# Substitutions in an antibody Fv against a Halobacteriales transcriptional regulator

This site poses a problem of mixed chemistry. Its helices place carboxylates, which are costly to bury without polar partners, right beside hydrophobic side chains that favor being covered. The target was a transcriptional regulator from Halobacteriales, possibly just one domain of it. All structures and binding effects here were predicted by a model, and none should be taken as an experimental result.

Target: MSEVDDAILEFLHALGRPGGAQVALPPRPIWYHLVNELETLDKSPATFSRRLKQLTERGLLEMRDENAAYYRISETGLAYLDGEITAEQLLLSEE

Starting Fv: VH: QVQLVQSGGGVVQPGRSLKLSCLASGYTGRPRFMNWVKQRPGRGLEWIGRISIESGSTHYNQDFKDRFTISRDKSKNTLYLQMNSLRPEDTAVYYCARGGFFTLSDWGQGTLVTVSS VL: DIQMTQSPSTLSASVGDRVTITCKASENIYFALSWYQQKPGKAPKLLIYGAGNLHTGVPSRFSGSGSGTDFTLTISSLQPDDFATYYCGQFVRKPYTFGQGTKVEVK

This is the structural model for those sequences.
Amino acid sequence: MSEVDDAILEFLHALGRPGGAQVALPPRPIWYHLVNELETLDKSPATFSRRLKQLTERGLLEMRDENAAYYRISETGLAYLDGEITAEQLLLSEE
Amino acid sequence: QVQLVQSGGGVVQPGRSLKLSCLASGYTGRPRFMNWVKQRPGRGLEWIGRISIESGSTHYNQDFKDRFTISRDKSKNTLYLQMNSLRPEDTAVYYCARGGFFTLSDWGQGTLVTVSS
Amino acid sequence: DIQMTQSPSTLSASVGDRVTITCKASENIYFALSWYQQKPGKAPKLLIYGAGNLHTGVPSRFSGSGSGTDFTLTISSLQPDDFATYYCGQFVRKPYTFGQGTKVEVK
Repeated sequence: MSEVDDAILEFLHALGRPGGAQVALPPRPIWYHLVNELETLDKSPATFSRRLKQLTERGLLEMRDENAAYYRISETGLAYLDGEITAEQLLLSEE
Repeated sequence: QVQLVQSGGGVVQPGRSLKLSCLASGYTGRPRFMNWVKQRPGRGLEWIGRISIESGSTHYNQDFKDRFTISRDKSKNTLYLQMNSLRPEDTAVYYCARGGFFTLSDWGQGTLVTVSS
Repeated sequence: DIQMTQSPSTLSASVGDRVTITCKASENIYFALSWYQQKPGKAPKLLIYGAGNLHTGVPSRFSGSGSGTDFTLTISSLQPDDFATYYCGQFVRKPYTFGQGTKVEVK
């Protein structure tokens, strides 16, 4: 787990559930906000796309629609942020 | 749960130095940042700076950058604040706080520093 | 630097009252505002992050709203444990800054 990974998860979690559903965003708005608007990170859009894919493969993110690249934080991602699951435990469980 | 236990405060004369400590327990690698926050008596909160626990990269409030240094010892899970050339206006309670990119989720109990002649 | 301004500075209220505290940022901080509670002699404690998300263990009588520059913390029915000083804070642009505080007193 990298600083980019944590920034993505924390950002998507902080967006919350307006209207009752967890916010989902495509890669470019996530990159745009973390790099351009909030200046939280200085990484390329390609870096973000790779990390979003990896986080989804690890179950920390989920896609809202299987045909669209809209990512939102999963329940596993929330458990990771809350410290209920470590990065080490995630590696063991991804057989 | 992360717990932050602070130490190292006291009464010092102006121009002296002091090093504050913050011991973290229950550390899981997250949140990634440790911060220092100053609160003068009867006043609000003022952010001093933060350090990434993994990389050691620091960011400072410009008002503190010249005299204060944040460091950590990963093997001891301990955060430090080195305060140099202390002035009477540095009299405050100093908090360590653990957080991510957008919040300060866990706070130490605070350490009182008094700078007087 | 982003200046955070809270209103009111002091608020007198009784148990059961609905309490509303406002926080204004001098620049757009989007949704990235946190609220903290501090009792005398104690450390601050996170209540709300991302303008409206309750931190773990915080009672549901606390709620937050707003975006951009104008934010509100609401306590729907004040309890004895809620008499404290409340701070808003932004962790978006360095240096990170806090409001001056709002003291909620018994009256």

HC and LC denote the binder's heavy and light chains, each numbered sequentially. Residues without a chain label belong to the target.

At the start, HC R32 formed a salt bridge with D6, while HC F101 and HC F102 lay along the stretch from E3 to F11. LC F31 covered A14 and L15, and LC Y49 hydrogen-bonded to H13.

## HC S105D, LC A32L and LC H55Q

This variant was about level with the starting design by the score and was not kept. LC L32 reached L38, which the alanine had not, but the other two positions had no steady target contact before or after. The added hydrophobic contact brought no net gain in this combination.

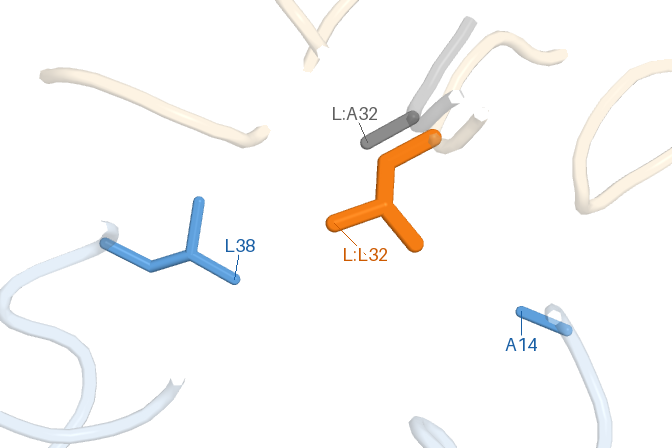
LC A32L near A14 and L38, with the old side chain in gray, the new one in orange and target residues in blue. Dashes in these pictures mark polar contacts in a single prediction; the description keeps to bonds found in a majority of the models.

## HC R32S, HC G100F and HC F102W

These substitutions gave a far poorer predicted binder, which could not be docked with confidence. Serine gave up the salt bridge from HC R32 to D6 and its hydrogen bonds to the M1 and S2 backbone. The larger CDR-H3 side chains may also have crowded the area around E10, F11 and L38.

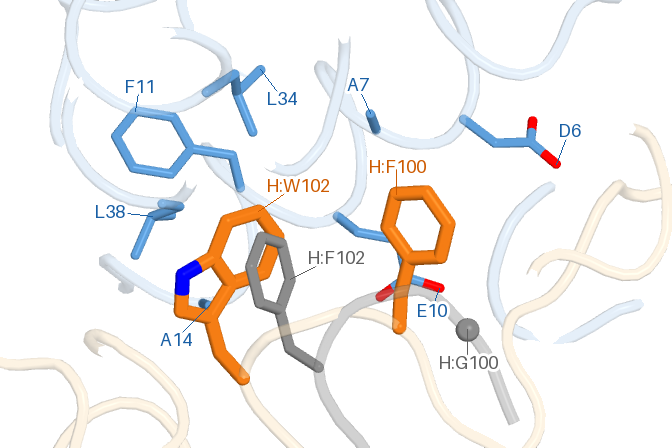
HC F102W and HC G100F near E10, F11, L34 and L38.

## HC R30Y and LC V92A

The pair was superior by the score and became the best design so far. In CDR-H1, HC R30 had rested against D6 and Y80 without a salt bridge. Tyrosine kept both contacts, added L81 and E10, and hydrogen-bonded to E10, although HC F102 lost contact with F11.

LC residue 92 only grazed L38 in either form, so the tyrosine was the likelier source of the gain. Its ring and hydroxyl could serve hydrophobic and acidic neighbors at once.

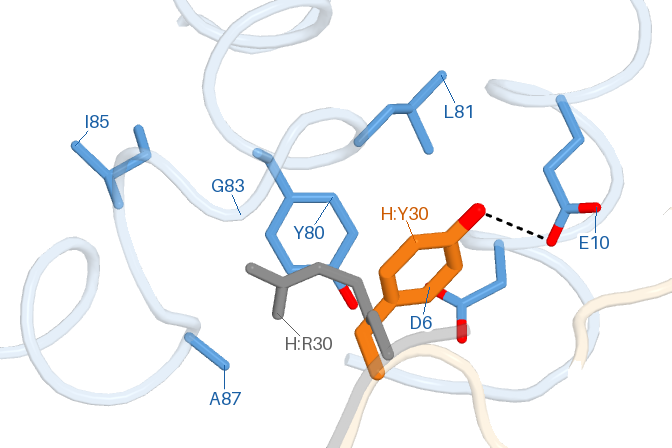
HC R30Y near D6, E10, Y80 and L81.

## HC Y30T, HC G100S and LC T56P

By the score, this variant was far inferior to the best design so far. No reliable complex emerged, but threonine was probably too short to span E10, Y80 and L81 as HC Y30 had. HC G100 and LC T56 had made only marginal contacts, though replacing a glycine or adding a proline can disturb a loop.

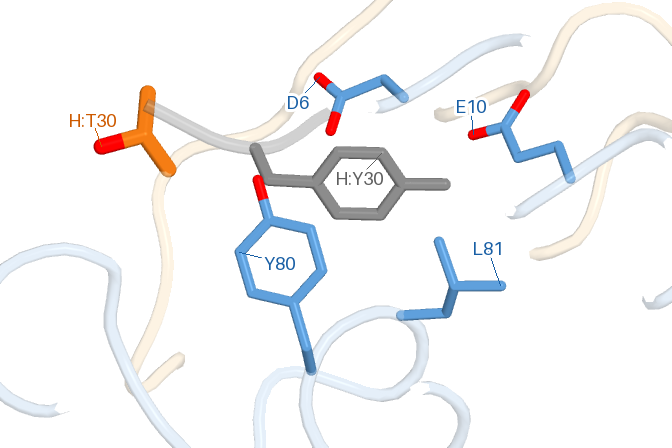
HC Y30T near D6, E10, Y80 and L81.

## HC R32I and HC F101R

The result was a far poorer predicted binder with an uncertain placement. Isoleucine could not replace the salt bridge from HC R32 to D6. Arginine at HC 101 might seem suited to the nearby acids, but the phenylalanine had also covered A7, T40 and L41, where a flexible, charged chain may have fitted badly.

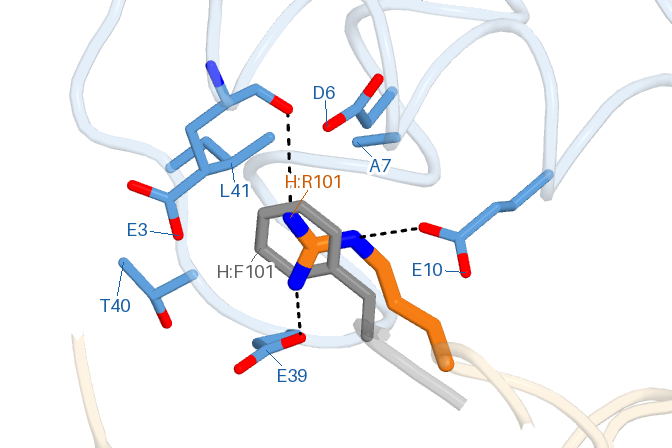
HC F101R near E3, D6, A7, E10 and L41.

## HC G29A, LC R93W and LC K94N

This combination was inferior by the score. In CDR-L3, LC R93 had formed a salt bridge with E39 and a hydrogen bond to the E37 backbone, whereas tryptophan merely brushed E37. LC N94 lost the lysine's faint contact with E39. Removing two positive charges beside these acids plausibly outweighed the gains, which included HC A29 touching A87.

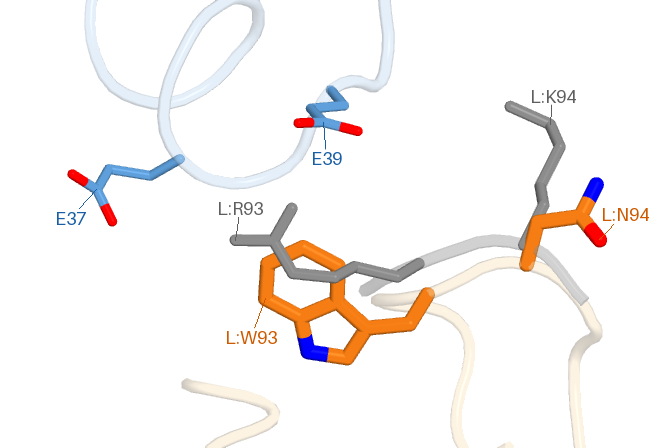
LC R93W and LC K94N near E37 and E39.

## HC F33L, LC A92M and LC R93S

Predicted binding was far poorer, and the model found no convincing arrangement. Serine could not reproduce the LC R93 salt bridge. HC F33 and LC A92 had only skimmed E3 and L38, respectively, so the old contacts did not fully explain a drop this large.

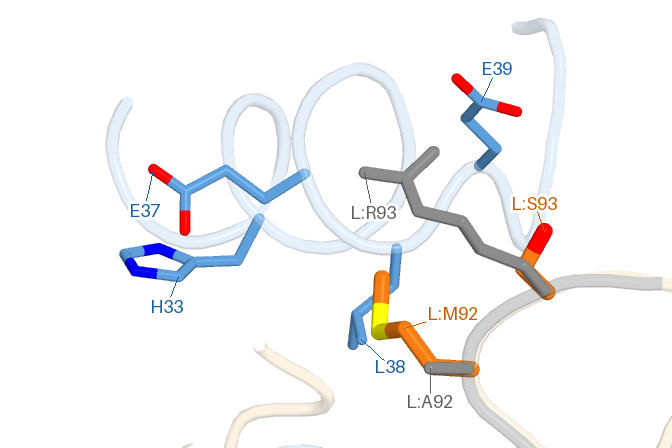
LC A92M and LC R93S near E37, L38 and E39, with the variant laid onto the earlier design's pose.

## HC F101K and LC Y30F

Together these made a far poorer predicted binder, whose position on the target was unresolved. Lysine replaced the ring lying across A7 and L41 with a flexible cation. In CDR-L1, phenylalanine removed the hydroxyl that had presumably supplied the hydrogen bond from LC Y30 to E37. Either change could have been responsible.

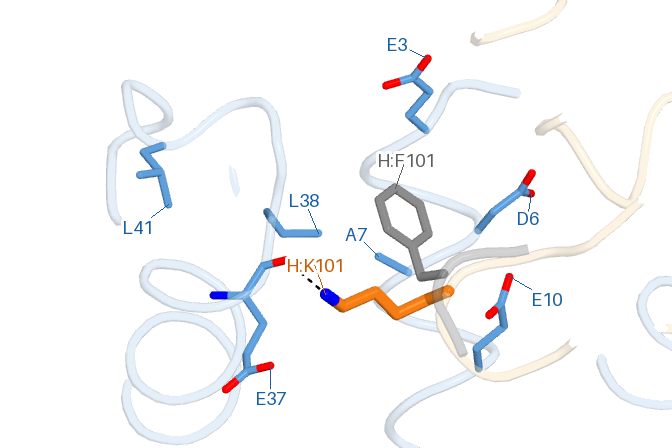
HC F101K near E3, D6, A7, E10 and L41.

## HC G100N, HC F101H and LC A32W

This variant was a better predicted binder and took over as the best design so far. HC H101 retained most of the phenylalanine's contacts, losing L41 but adding a side-chain hydrogen bond to E10 alongside the backbone one. HC N100 also settled against E10.

LC W32 covered F11, A14, H33 and L38 and hydrogen-bonded to H33, where alanine had made no lasting contact. Both new rings combined flat surface with a polar nitrogen, which probably suited this mixed site, though their contributions were not separated. The gain came despite the loss of the LC R93 salt bridge.

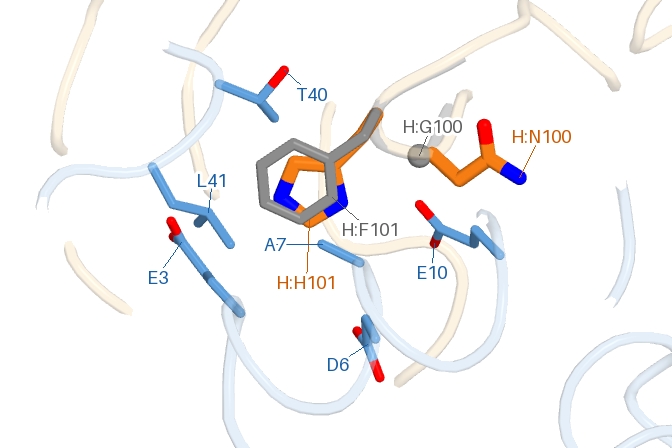
HC F101H and HC G100N near E3, D6, A7, E10 and T40.

## HC T28N, HC H101F and LC Y30T

The score put this variant far below the best design so far, and its docking was unreliable. Phenylalanine gave up the histidine's side-chain bond to E10, but earlier designs had accommodated it. That suggested a role for shortening LC Y30, which had lain against H33, E37 and L38, or for replacing HC T28 beside T86.

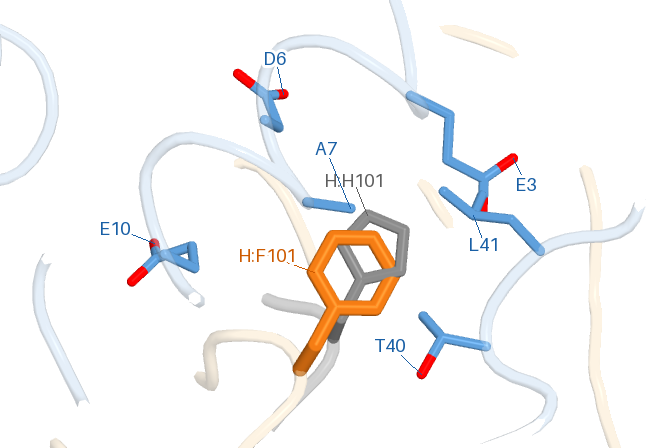
HC H101F near E3, D6, A7 and E10.

## HC Y30R, LC Y30G and LC W32L

A far poorer predicted binder resulted, with no trustworthy model of the complex. Three aromatic side chains went at once: one spanning E10, Y80 and L81, and two sharing H33 and L38. HC R30 and LC L32 had each been tolerated before, so the glycine or the cumulative loss of surface was the likelier cause.

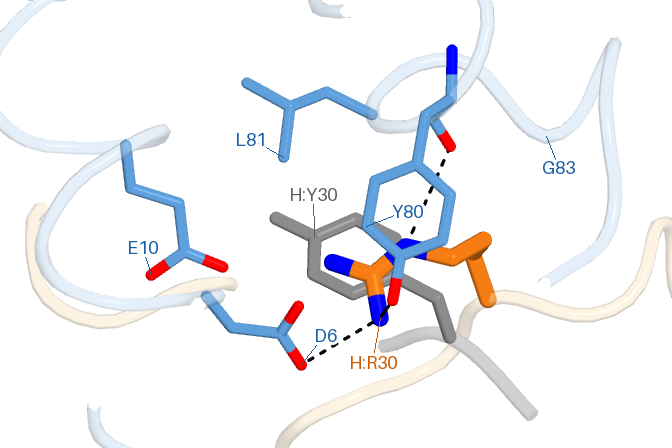
HC Y30R near D6, E10, Y80 and L81.

## HC N100D, LC Y30P and LC Y49N

This set was far inferior by the score. HC D100 put a negative charge next to E10, which was probably repulsive. LC P30 and the framework residue LC N49 both lost touch with the target, giving up the tyrosines' contacts with H33, E37 and L38, and with H13, respectively. The hydrogen bond from LC W32 to H33 also disappeared.

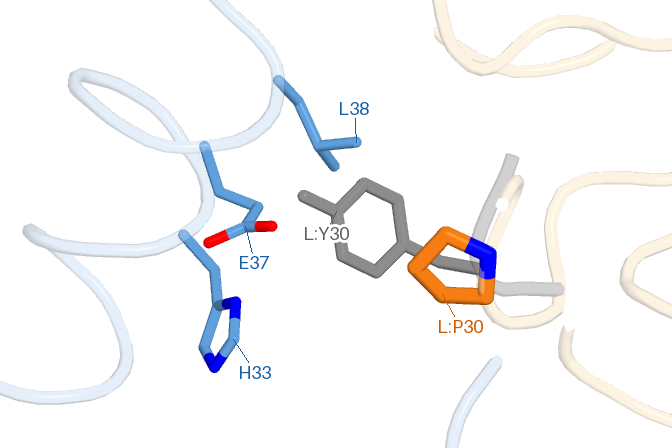
LC Y30P near H33, E37 and L38.

## HC T28Y and LC Y30S

These two substitutions produced a poorer predicted binder. HC Y28 lost the threonine's contact with T86, and LC S30 did not reach H33, E37 or L38. LC W32 also stopped resting against H33, and HC F102 against L38, suggesting that LC Y30 had helped to seat the neighboring rings.

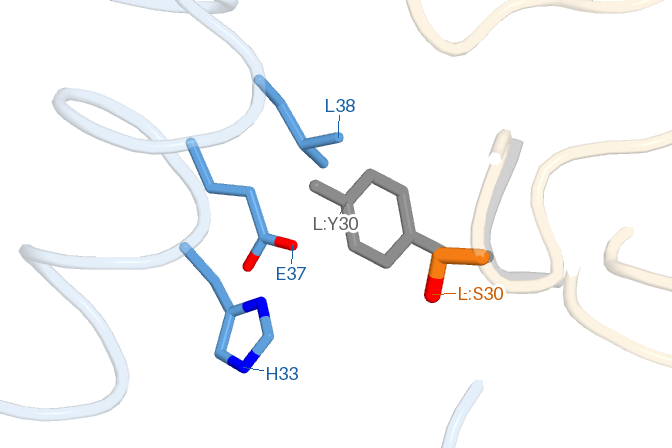
LC Y30S near H33, E37 and L38.

## HC F33L, HC H101L and LC G50E

The variant was far inferior by the score and bound in a different modelled orientation. HC L101 moved to Y80, G83 and I85, HC L33 went from E3 to D82 and G83, and the previously uninvolved LC position 50 bonded to the M1 backbone. Leucine's inability to form a side-chain hydrogen bond with E10 may have contributed, but the new contacts reflected a shift of the whole Fv.

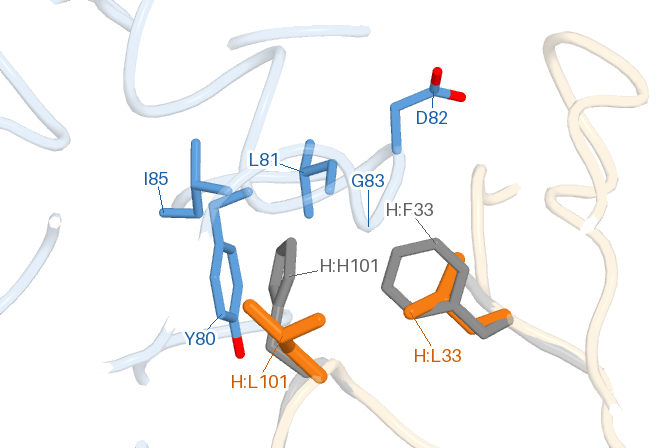
HC H101L and HC F33L near Y80, D82, G83 and I85, with the old binder laid onto the new pose.

## HC S52D, LC I29V and LC R93H

This variant was a better predicted binder and was kept. LC H93 traded the arginine's hydrogen bond to the E37 backbone for contact with L38, while LC residue 29 stayed off the target. In CDR-H2, HC D52 replaced a hydrogen bond to E3 with a like-charge approach, which would normally be unfavorable.

Meanwhile, HC H101 gained a hydrogen bond to E3, and HC R32 regained one to the S2 backbone. These may have compensated, so the result did not show that aspartate itself helped.

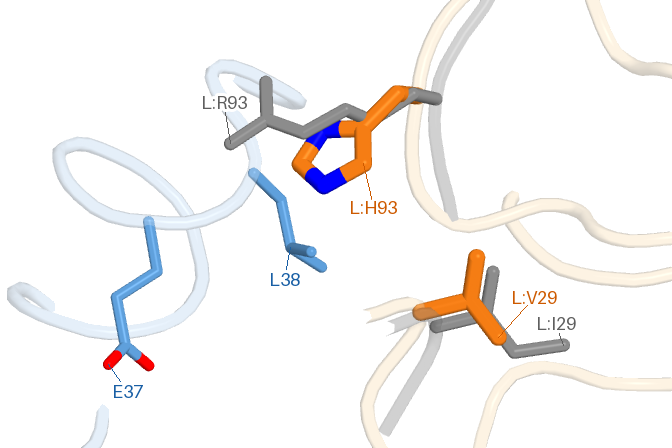
LC R93H and LC I29V near E37 and L38.

## What the predictions favor at this site

That last variant was the best overall, a far better predicted binder than the start, with a confidently modelled interface. It carried HC R30Y, S52D, G100N and F101H, together with LC I29V, A32W, V92A and R93H.

Final Fv: VH: QVQLVQSGGGVVQPGRSLKLSCLASGYTGYPRFMNWVKQRPGRGLEWIGRIDIESGSTHYNQDFKDRFTISRDKSKNTLYLQMNSLRPEDTAVYYCARGNHFTLSDWGQGTLVTVSS VL: DIQMTQSPSTLSASVGDRVTITCKASENVYFWLSWYQQKPGKAPKLLIYGAGNLHTGVPSRFSGSGSGTDFTLTISSLQPDDFATYYCGQFAHKPYTFGQGTKVEVK

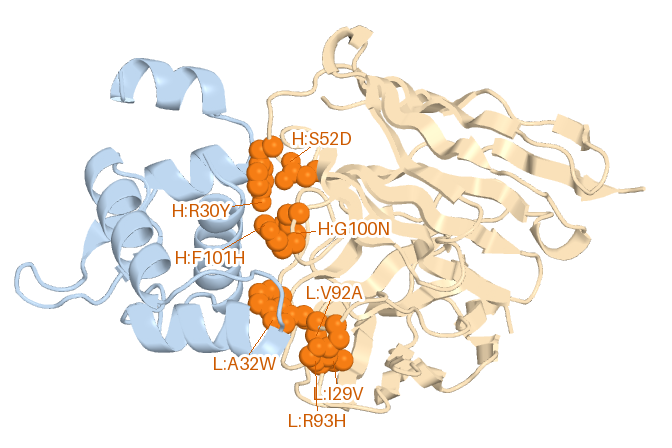
The final complex, with the target in pale blue, the binder in pale orange and side chains that differ from the start as orange spheres.

Because substitutions came in groups, the preferences at individual positions remain inferences. Along E3, D6 and E10, the predictions favored arginine at HC 32 for the salt bridge, histidine at HC 101 for surface contact and hydrogen bonds, and neutral asparagine at HC 100. Tyrosine at HC 30 linked these acids to Y80 and L81.

Over F11, A14, L15 and L38, they favored a cluster of rings: HC F102 and LC Y30, F31, W32 and H93. LC W32 and LC Y49 also supplied hydrogen bonds to H33 and H13, respectively.

The changes to avoid were those that recurred in poorer predicted binders: replacing HC R32 or LC Y30, removing the tyrosine at HC 30, or putting a long cation at HC 101. Aspartate beside E10 also looked unfavorable. Overall, the predictions favored rings that could hydrogen-bond over simply adding positive charge to this acidic surface.